# Fitting a nanobody to a Ycf54-like protein

An arginine sits on a helix of the target, a cyanobacterial Ycf54-like protein, with a tryptophan, two leucines and several glutamates nearby.

Target sequence: MESWALTTPPIDIVNQYLFFIKRKTNYMATYYYALASQKFLLEEEPFEEVLKERRRDYGEKNKEIDFWQVIQPAFLNAPELAEAKAKAPEKNVAIVSTNKSFIVWVKLRLEYVLTGEFEAPSDAIPDPLASLD

Starting nanobody: QVQLQESGGGLVQAGGSLRLSCAASGSSISSYIMGWYRQAPGKLRELVAAIRSDGYTAYADSVKGRFTISRDNAKNTVYLQMNSLKAEDTAVYYCNAMPPRGKPGPEYWGQGTQVTVSS

Computed backbone of the complex, before any changes:
Amino acid sequence: MESWALTTPPIDIVNQYLFFIKRKTNYMATYYYALASQKFLLEEEPFEEVLKERRRDYGEKNKEIDFWQVIQPAFLNAPELAEAKAKAPEKNVAIVSTNKSFIVWVKLRLEYVLTGEFEAPSDAIPDPLASLD
Amino acid sequence: QVQLQESGGGLVQAGGSLRLSCAASGSSISSYIMGWYRQAPGKLRELVAAIRSDGYTAYADSVKGRFTISRDNAKNTVYLQMNSLKAEDTAVYYCNAMPPRGKPGPEYWGQGTQVTVSS
């Protein structure tokens, strides 16, 4: 009943929390992804042309780019993504976006991709767009 | 090139129904993945429902069981039947056409139709 009131963090921990809160509010976001084999996405599906056209359209409308293609994404090594990594092909690529509807759109078009989400930056994922390639 | 025009929006009481239509011209939509998106003030545009050329459908969780997307390729038209409307469904609704797997090309968007649900 009363344990919630007992935790006053040490000053060092408070400074850590303030630093993380400021960093979070400036740069942290939820990232959504669609994950596929490199063979499927880069060789068999002309998806690069789809992304190129979407970048062109964003430029015409003065919209900030919110989607990326990441070959061998480092975020799959994060512990919270262990299930996705286990299902992923060895040579993989992700389409990553802060726009959830776009990733749902990608799955509708591509059908056989794995989708998910993560928050970044974090200790486990300091760069949401880092490539191991 | 595909041009899309939405219609059927308007003011409706909570619990009511509306049917949105999206008429396409310029090219057939029969091979396209057709979708409905919505955007409320201060929010991002979100996918509401989509239908592929093979008849597969997908819905946002917030509308599943209440909304039904359908297409009539002979009329080059896609529909969104919206039942059990809630205040949260108030938004501008946009029709979208997306190229299918294996085909490059742009997406197409309509101008939008306002749906307002009063309590």

That arginine, R109, hydrogen-bonds to the backbone of the nanobody's CDR3 loop. Numbering is sequential along each chain. All structures and outcomes here are computed, so real binding may differ. Each round applies substitutions to the reference, the best design so far.

## CDR3 and its CDR2 neighbours

Suppose G105K is introduced into CDR3. What happens to binding?

Prediction: Binding decreases. The glycine has no stable target contact, and the lysine variant cannot be placed reliably. The loop may need glycine's flexibility.

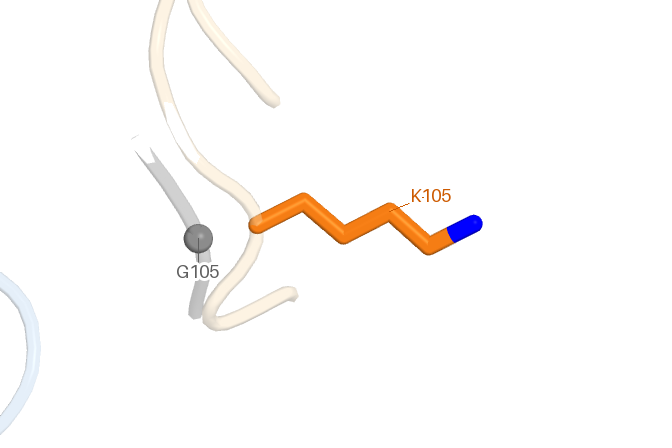
G105K, with the old side chain gray, the new orange, and no target residue (blue in other close-ups) near enough to draw. Here and below, any dashes link polar atoms that lie close in one sampled model; the text goes by what most predictions agree on, which may be fewer bonds.

Do R52Y and R101P weaken the interaction?

Prediction: Yes, greatly. In the reference, CDR2's R52 rests against target E111, and CDR3's R101 against target E45 and L110. The variant's placement is uncertain, but removing two positive charges beside glutamates is a plausible cost.

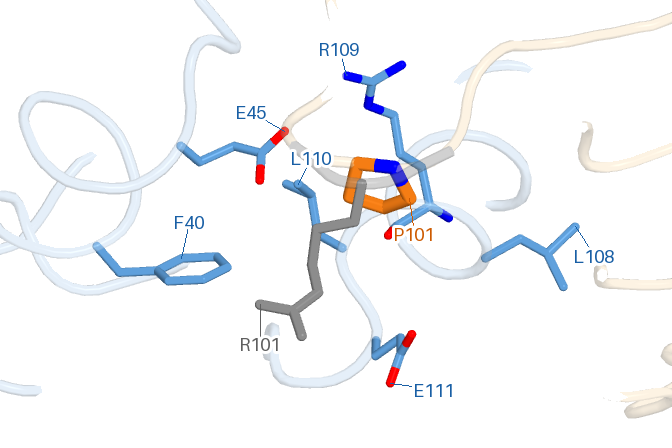
R101P, overlaid on the reference pose, near target F40, E45 and L110.

True or false: M98F with K103N changes binding very little.

Prediction: False; binding improves, and both substitutions are kept. F98 retains methionine's contact with target W105 but not R109, while N103 preserves the backbone hydrogen bond to R109. Binder I33, Y37 and P104 gain contacts, and E107 stops packing against W105. Neither substitution can be credited alone.

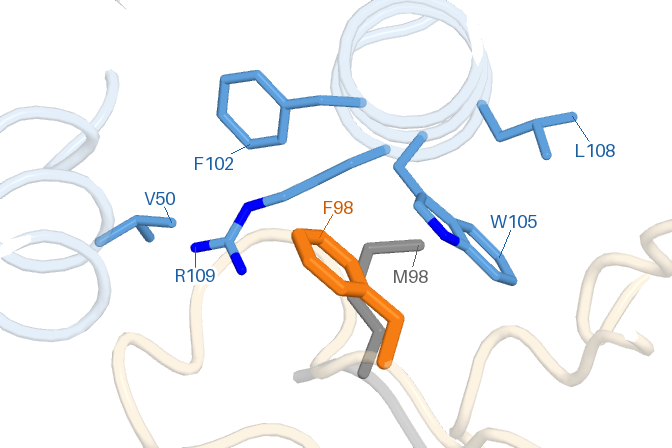
M98F among target V50, W105, L108 and R109.

Do Y56F and N103S compromise binding relative to the reference?

Prediction: Yes, severely. Binder Y56 lies against target L108, and N103 bonds to target R109 through its backbone. With no trustworthy pose for the variant, either the lost hydroxyl or the lost amide could be responsible.

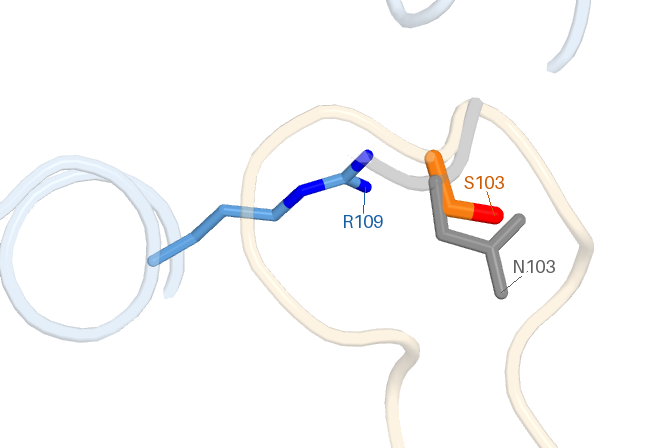
N103S beside target R109.

What is the verdict on Y56K with R101W: tighter, looser or the same?

Prediction: Much looser. The pair removes an aromatic ring from target L108 and the charge that forms a salt bridge with target E45. Either loss could matter, and the new contacts cannot be modelled confidently.

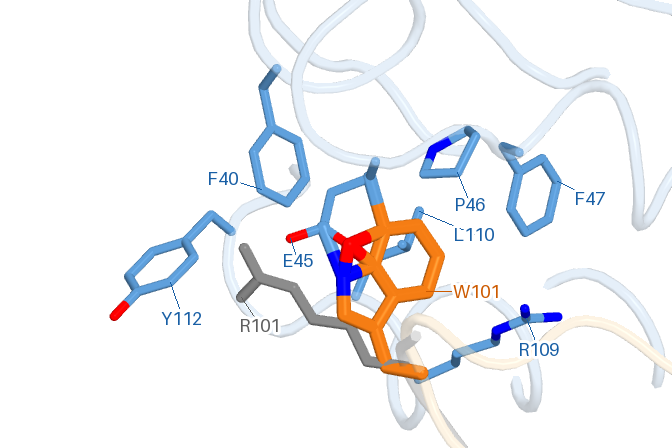
R101W near target F40, E45 and L110.

## The middle of CDR3

Does P100E leave binding increased, decreased or unchanged?

Prediction: Decreased. Proline and glutamate make the same backbone hydrogen bond to target R109, so the contacts do not explain the drop.

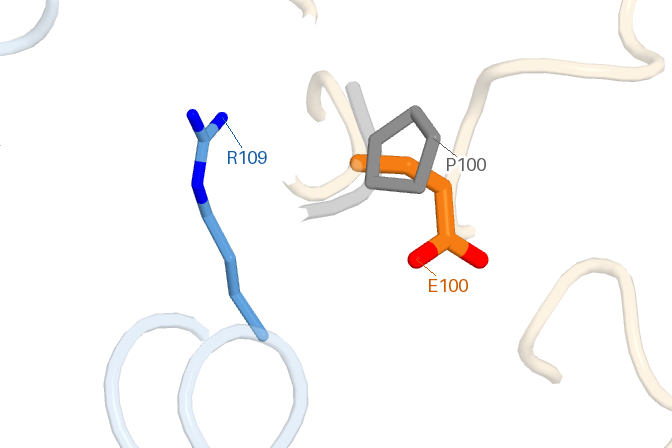
P100E beside target R109.

If P104Y is introduced, what happens to binding?

Prediction: Binding increases, and Y104 joins the reference. Proline touches only target E49, whereas tyrosine spreads across E45, P46, E49 and V50. Its broad ring probably covers this surface better, although binder E107 now sits near the similarly charged target D57.

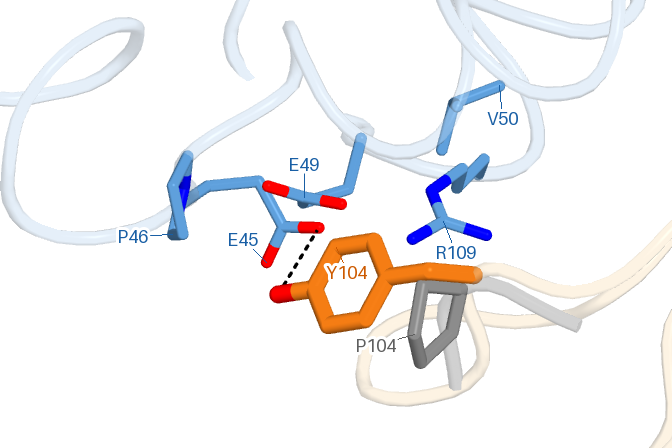
P104Y with target E45, P46, E49 and V50.

With Y104 in place, does P100E weaken the interaction?

Prediction: No, the interaction tightens, and E100 is carried forward. The backbone bond to target R109 persists, and binder R52 gains packing against target L108. Glutamate may complement the nearby R109, but no salt bridge appears. The reversal suggests that its effect depends on the rest of the loop.

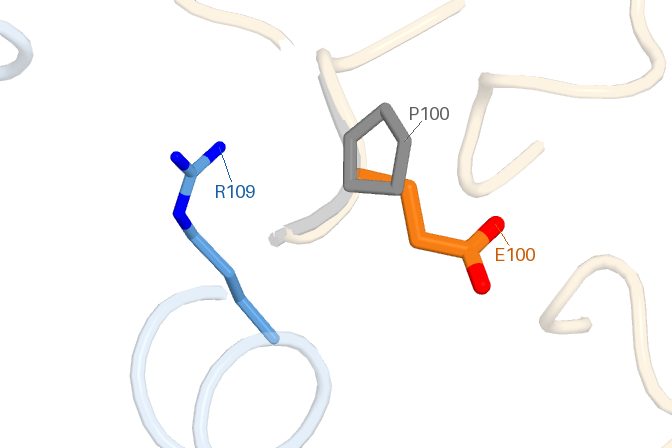
P100E next to target R109.

## Around target L108

True or false: I33P, in CDR1, changes binding very little.

Prediction: False; binding deteriorates sharply. Isoleucine reaches target W105, L108 and R109, while proline reaches only W105. Binder R52 also loses its hydrogen bond to L108's backbone. The branched hydrophobic side chain seems to fill this space better.

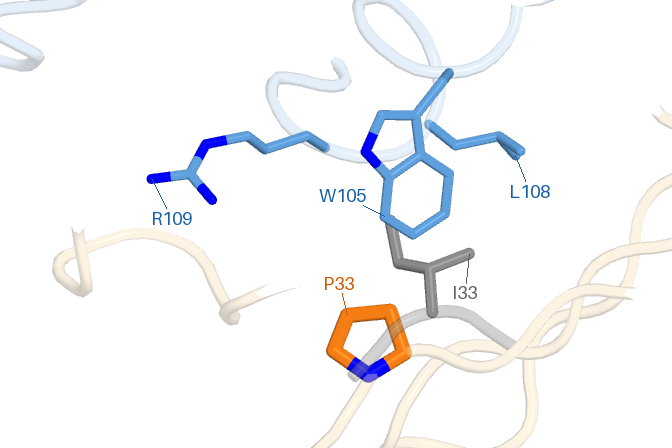
I33P facing target W105, L108 and R109.

Do R52K and N103A compromise binding?

Prediction: Yes, badly. K52 keeps arginine's salt bridge to target E111 and hydrogen bond to target L108, but packs against neither. A103 still bonds to target R109. Among other shifts, binder L47 loses its bond to target S101. Charge alone may be insufficient at position 52, though N103A could share the blame.

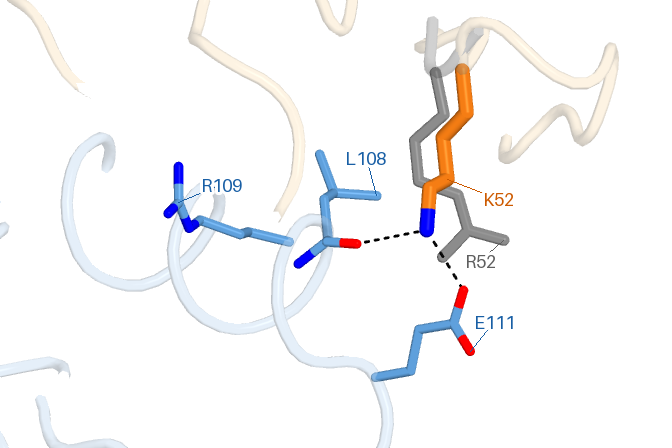
R52K with target L108, R109 and E111.

## CDR3 beside target E49 and V50

Is binding tighter, looser or the same with Y104R?

Prediction: Far looser. Tyrosine lies against target E49 and V50, while arginine only grazes P46 and E49. Despite its glutamates, this patch appears to reward ring packing over positive charge.

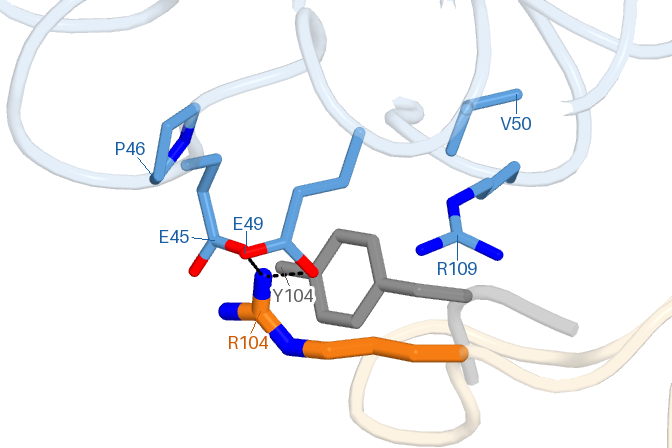
Y104R near target P46, E49 and V50.

Is binding increased, decreased or unchanged by Y104F with G105S?

Prediction: Greatly decreased. Y104 covers target E49 and V50, and G105 just brushes target E53. The variant has no dependable pose, so losing the hydroxyl and losing glycine's flexibility are both possible causes.

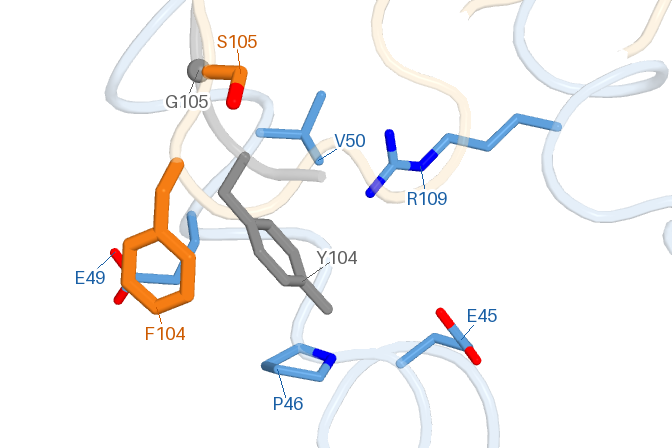
Y104F and G105S, overlaid on the reference pose, near target P46, E49 and V50.

## CDR1 and the flanks of CDR3

Suppose S28T is introduced into CDR1. What happens to binding?

Prediction: Binding stays about the same, and S28 remains. Neither small polar side chain makes lasting contact with the target.

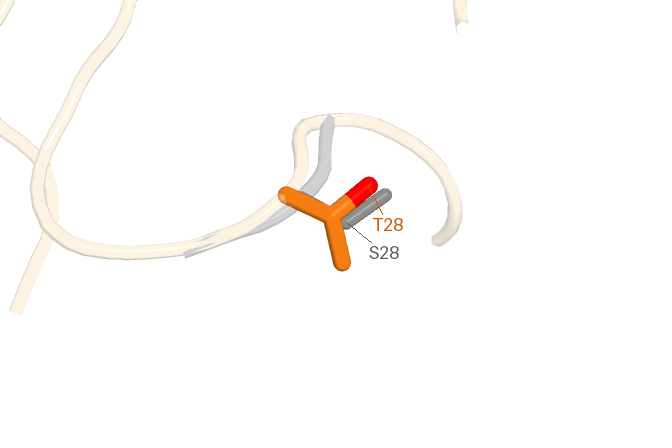
S28T, with no target residue near enough to draw.

Do E100V and P106I weaken the interaction?

Prediction: Yes, substantially. In the reference, E100's backbone bonds to target R109 and P106 meets target E53. Two branched side chains might reshape CDR3, but the variant's position is too uncertain to tell.

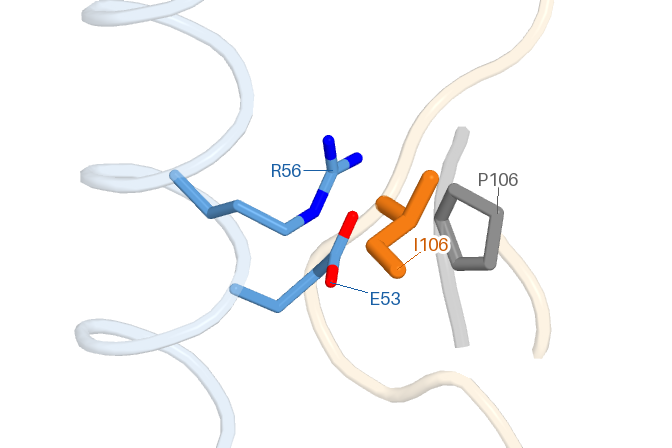
P106I, overlaid on the reference pose, near target E53 and R56.

True or false: P99Y changes binding very little.

Prediction: False; binding deteriorates greatly. P99 makes a backbone hydrogen bond to target R109, and no convincing pose emerges with tyrosine. Compact, rigid proline may hold CDR3 in shape for that bond.

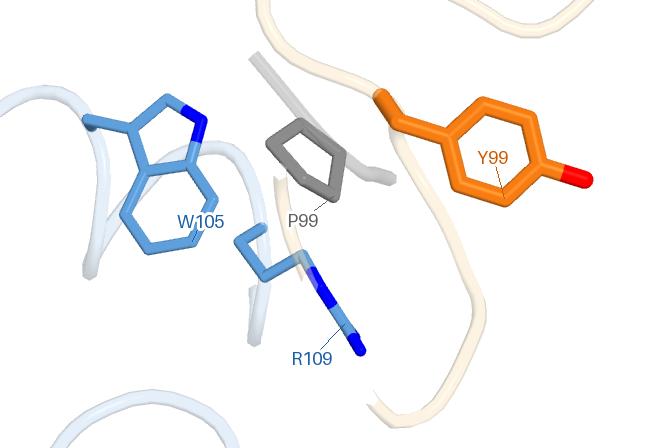
P99Y beside target W105 and R109.

Does I29V, in CDR1, compromise binding?

Prediction: No, it roughly matches the reference, which stays unchanged. Neither residue steadily touches the target. Binder R101 loses contact with target F40 at no evident cost.

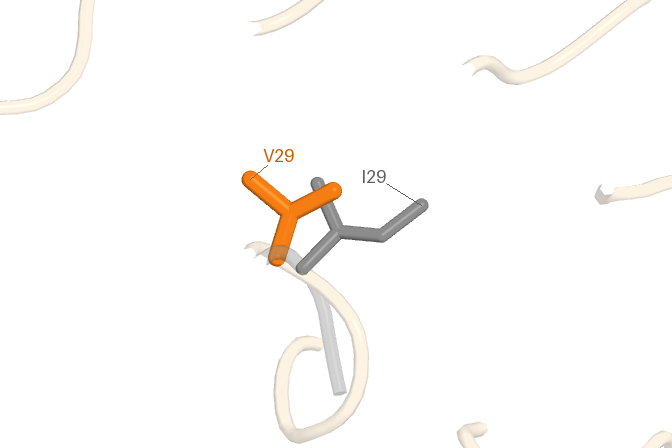
I29V, with no target residue close enough to show.

What is the verdict on I29V with F98M: tighter, looser or the same?

Prediction: Tighter, and both are kept. V29 still has no stable target contact. M98 rests against target W105 as phenylalanine does, and binder P99 gains a backbone hydrogen bond to W105. Since I29V alone changes little, the restored methionine probably drives the gain, perhaps because its flexibility suits the altered loop.

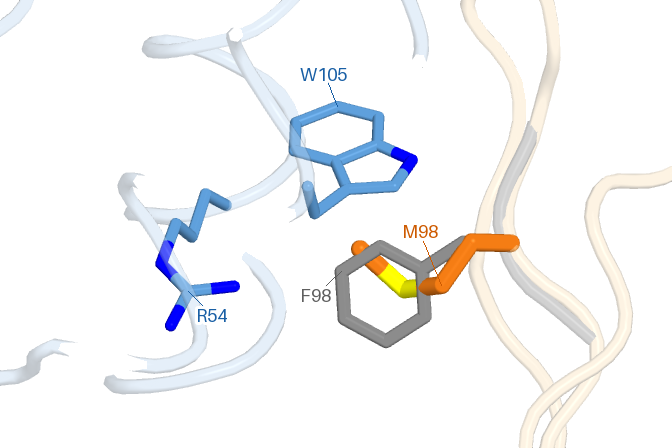
F98M near target R54 and W105.

## The whole interface

The best design carries I29V, P100E, K103N and P104Y, and is predicted to bind far better than the start, with a confidently modelled interface.

Final nanobody: QVQLQESGGGLVQAGGSLRLSCAASGSSVSSYIMGWYRQAPGKLRELVAAIRSDGYTAYADSVKGRFTISRDNAKNTVYLQMNSLKAEDTAVYYCNAMPERGNYGPEYWGQGTQVTVSS

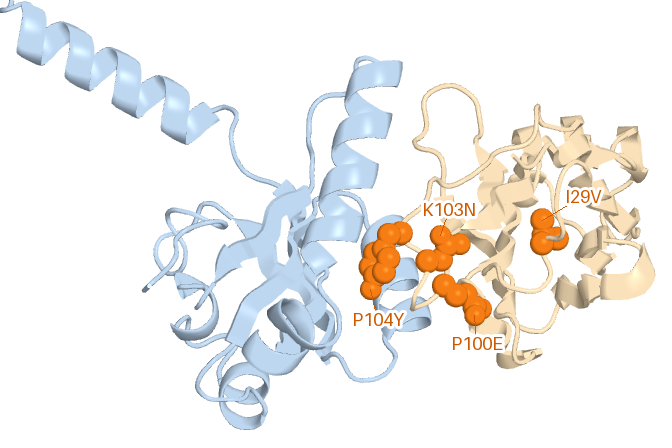
The final complex, with the target pale blue, the binder pale orange and side chains that differ from the start as orange spheres.

What does this target want from a binder?

The predictions favor a CDR3 whose backbone engages target R109 through P99, E100 and N103, with glutamate helping only once Y104 is present. They favor tyrosine at binder position 104 over target P46, E49 and V50, and arginines at 52 and 101 that combine packing with salt bridges to target E111 and E45. Hydrophobic or aromatic side chains at binder I33, L47, Y56 and M98 cover the target helix bearing V104, W105 and L108.

Conservative substitutions at binder positions 28 and 29 are tolerated. The predictions disfavor proline at 33, tyrosine at 99, arginine at 104 and lysine at 105, along with every tested pair that replaces R52, Y56, R101 or P106.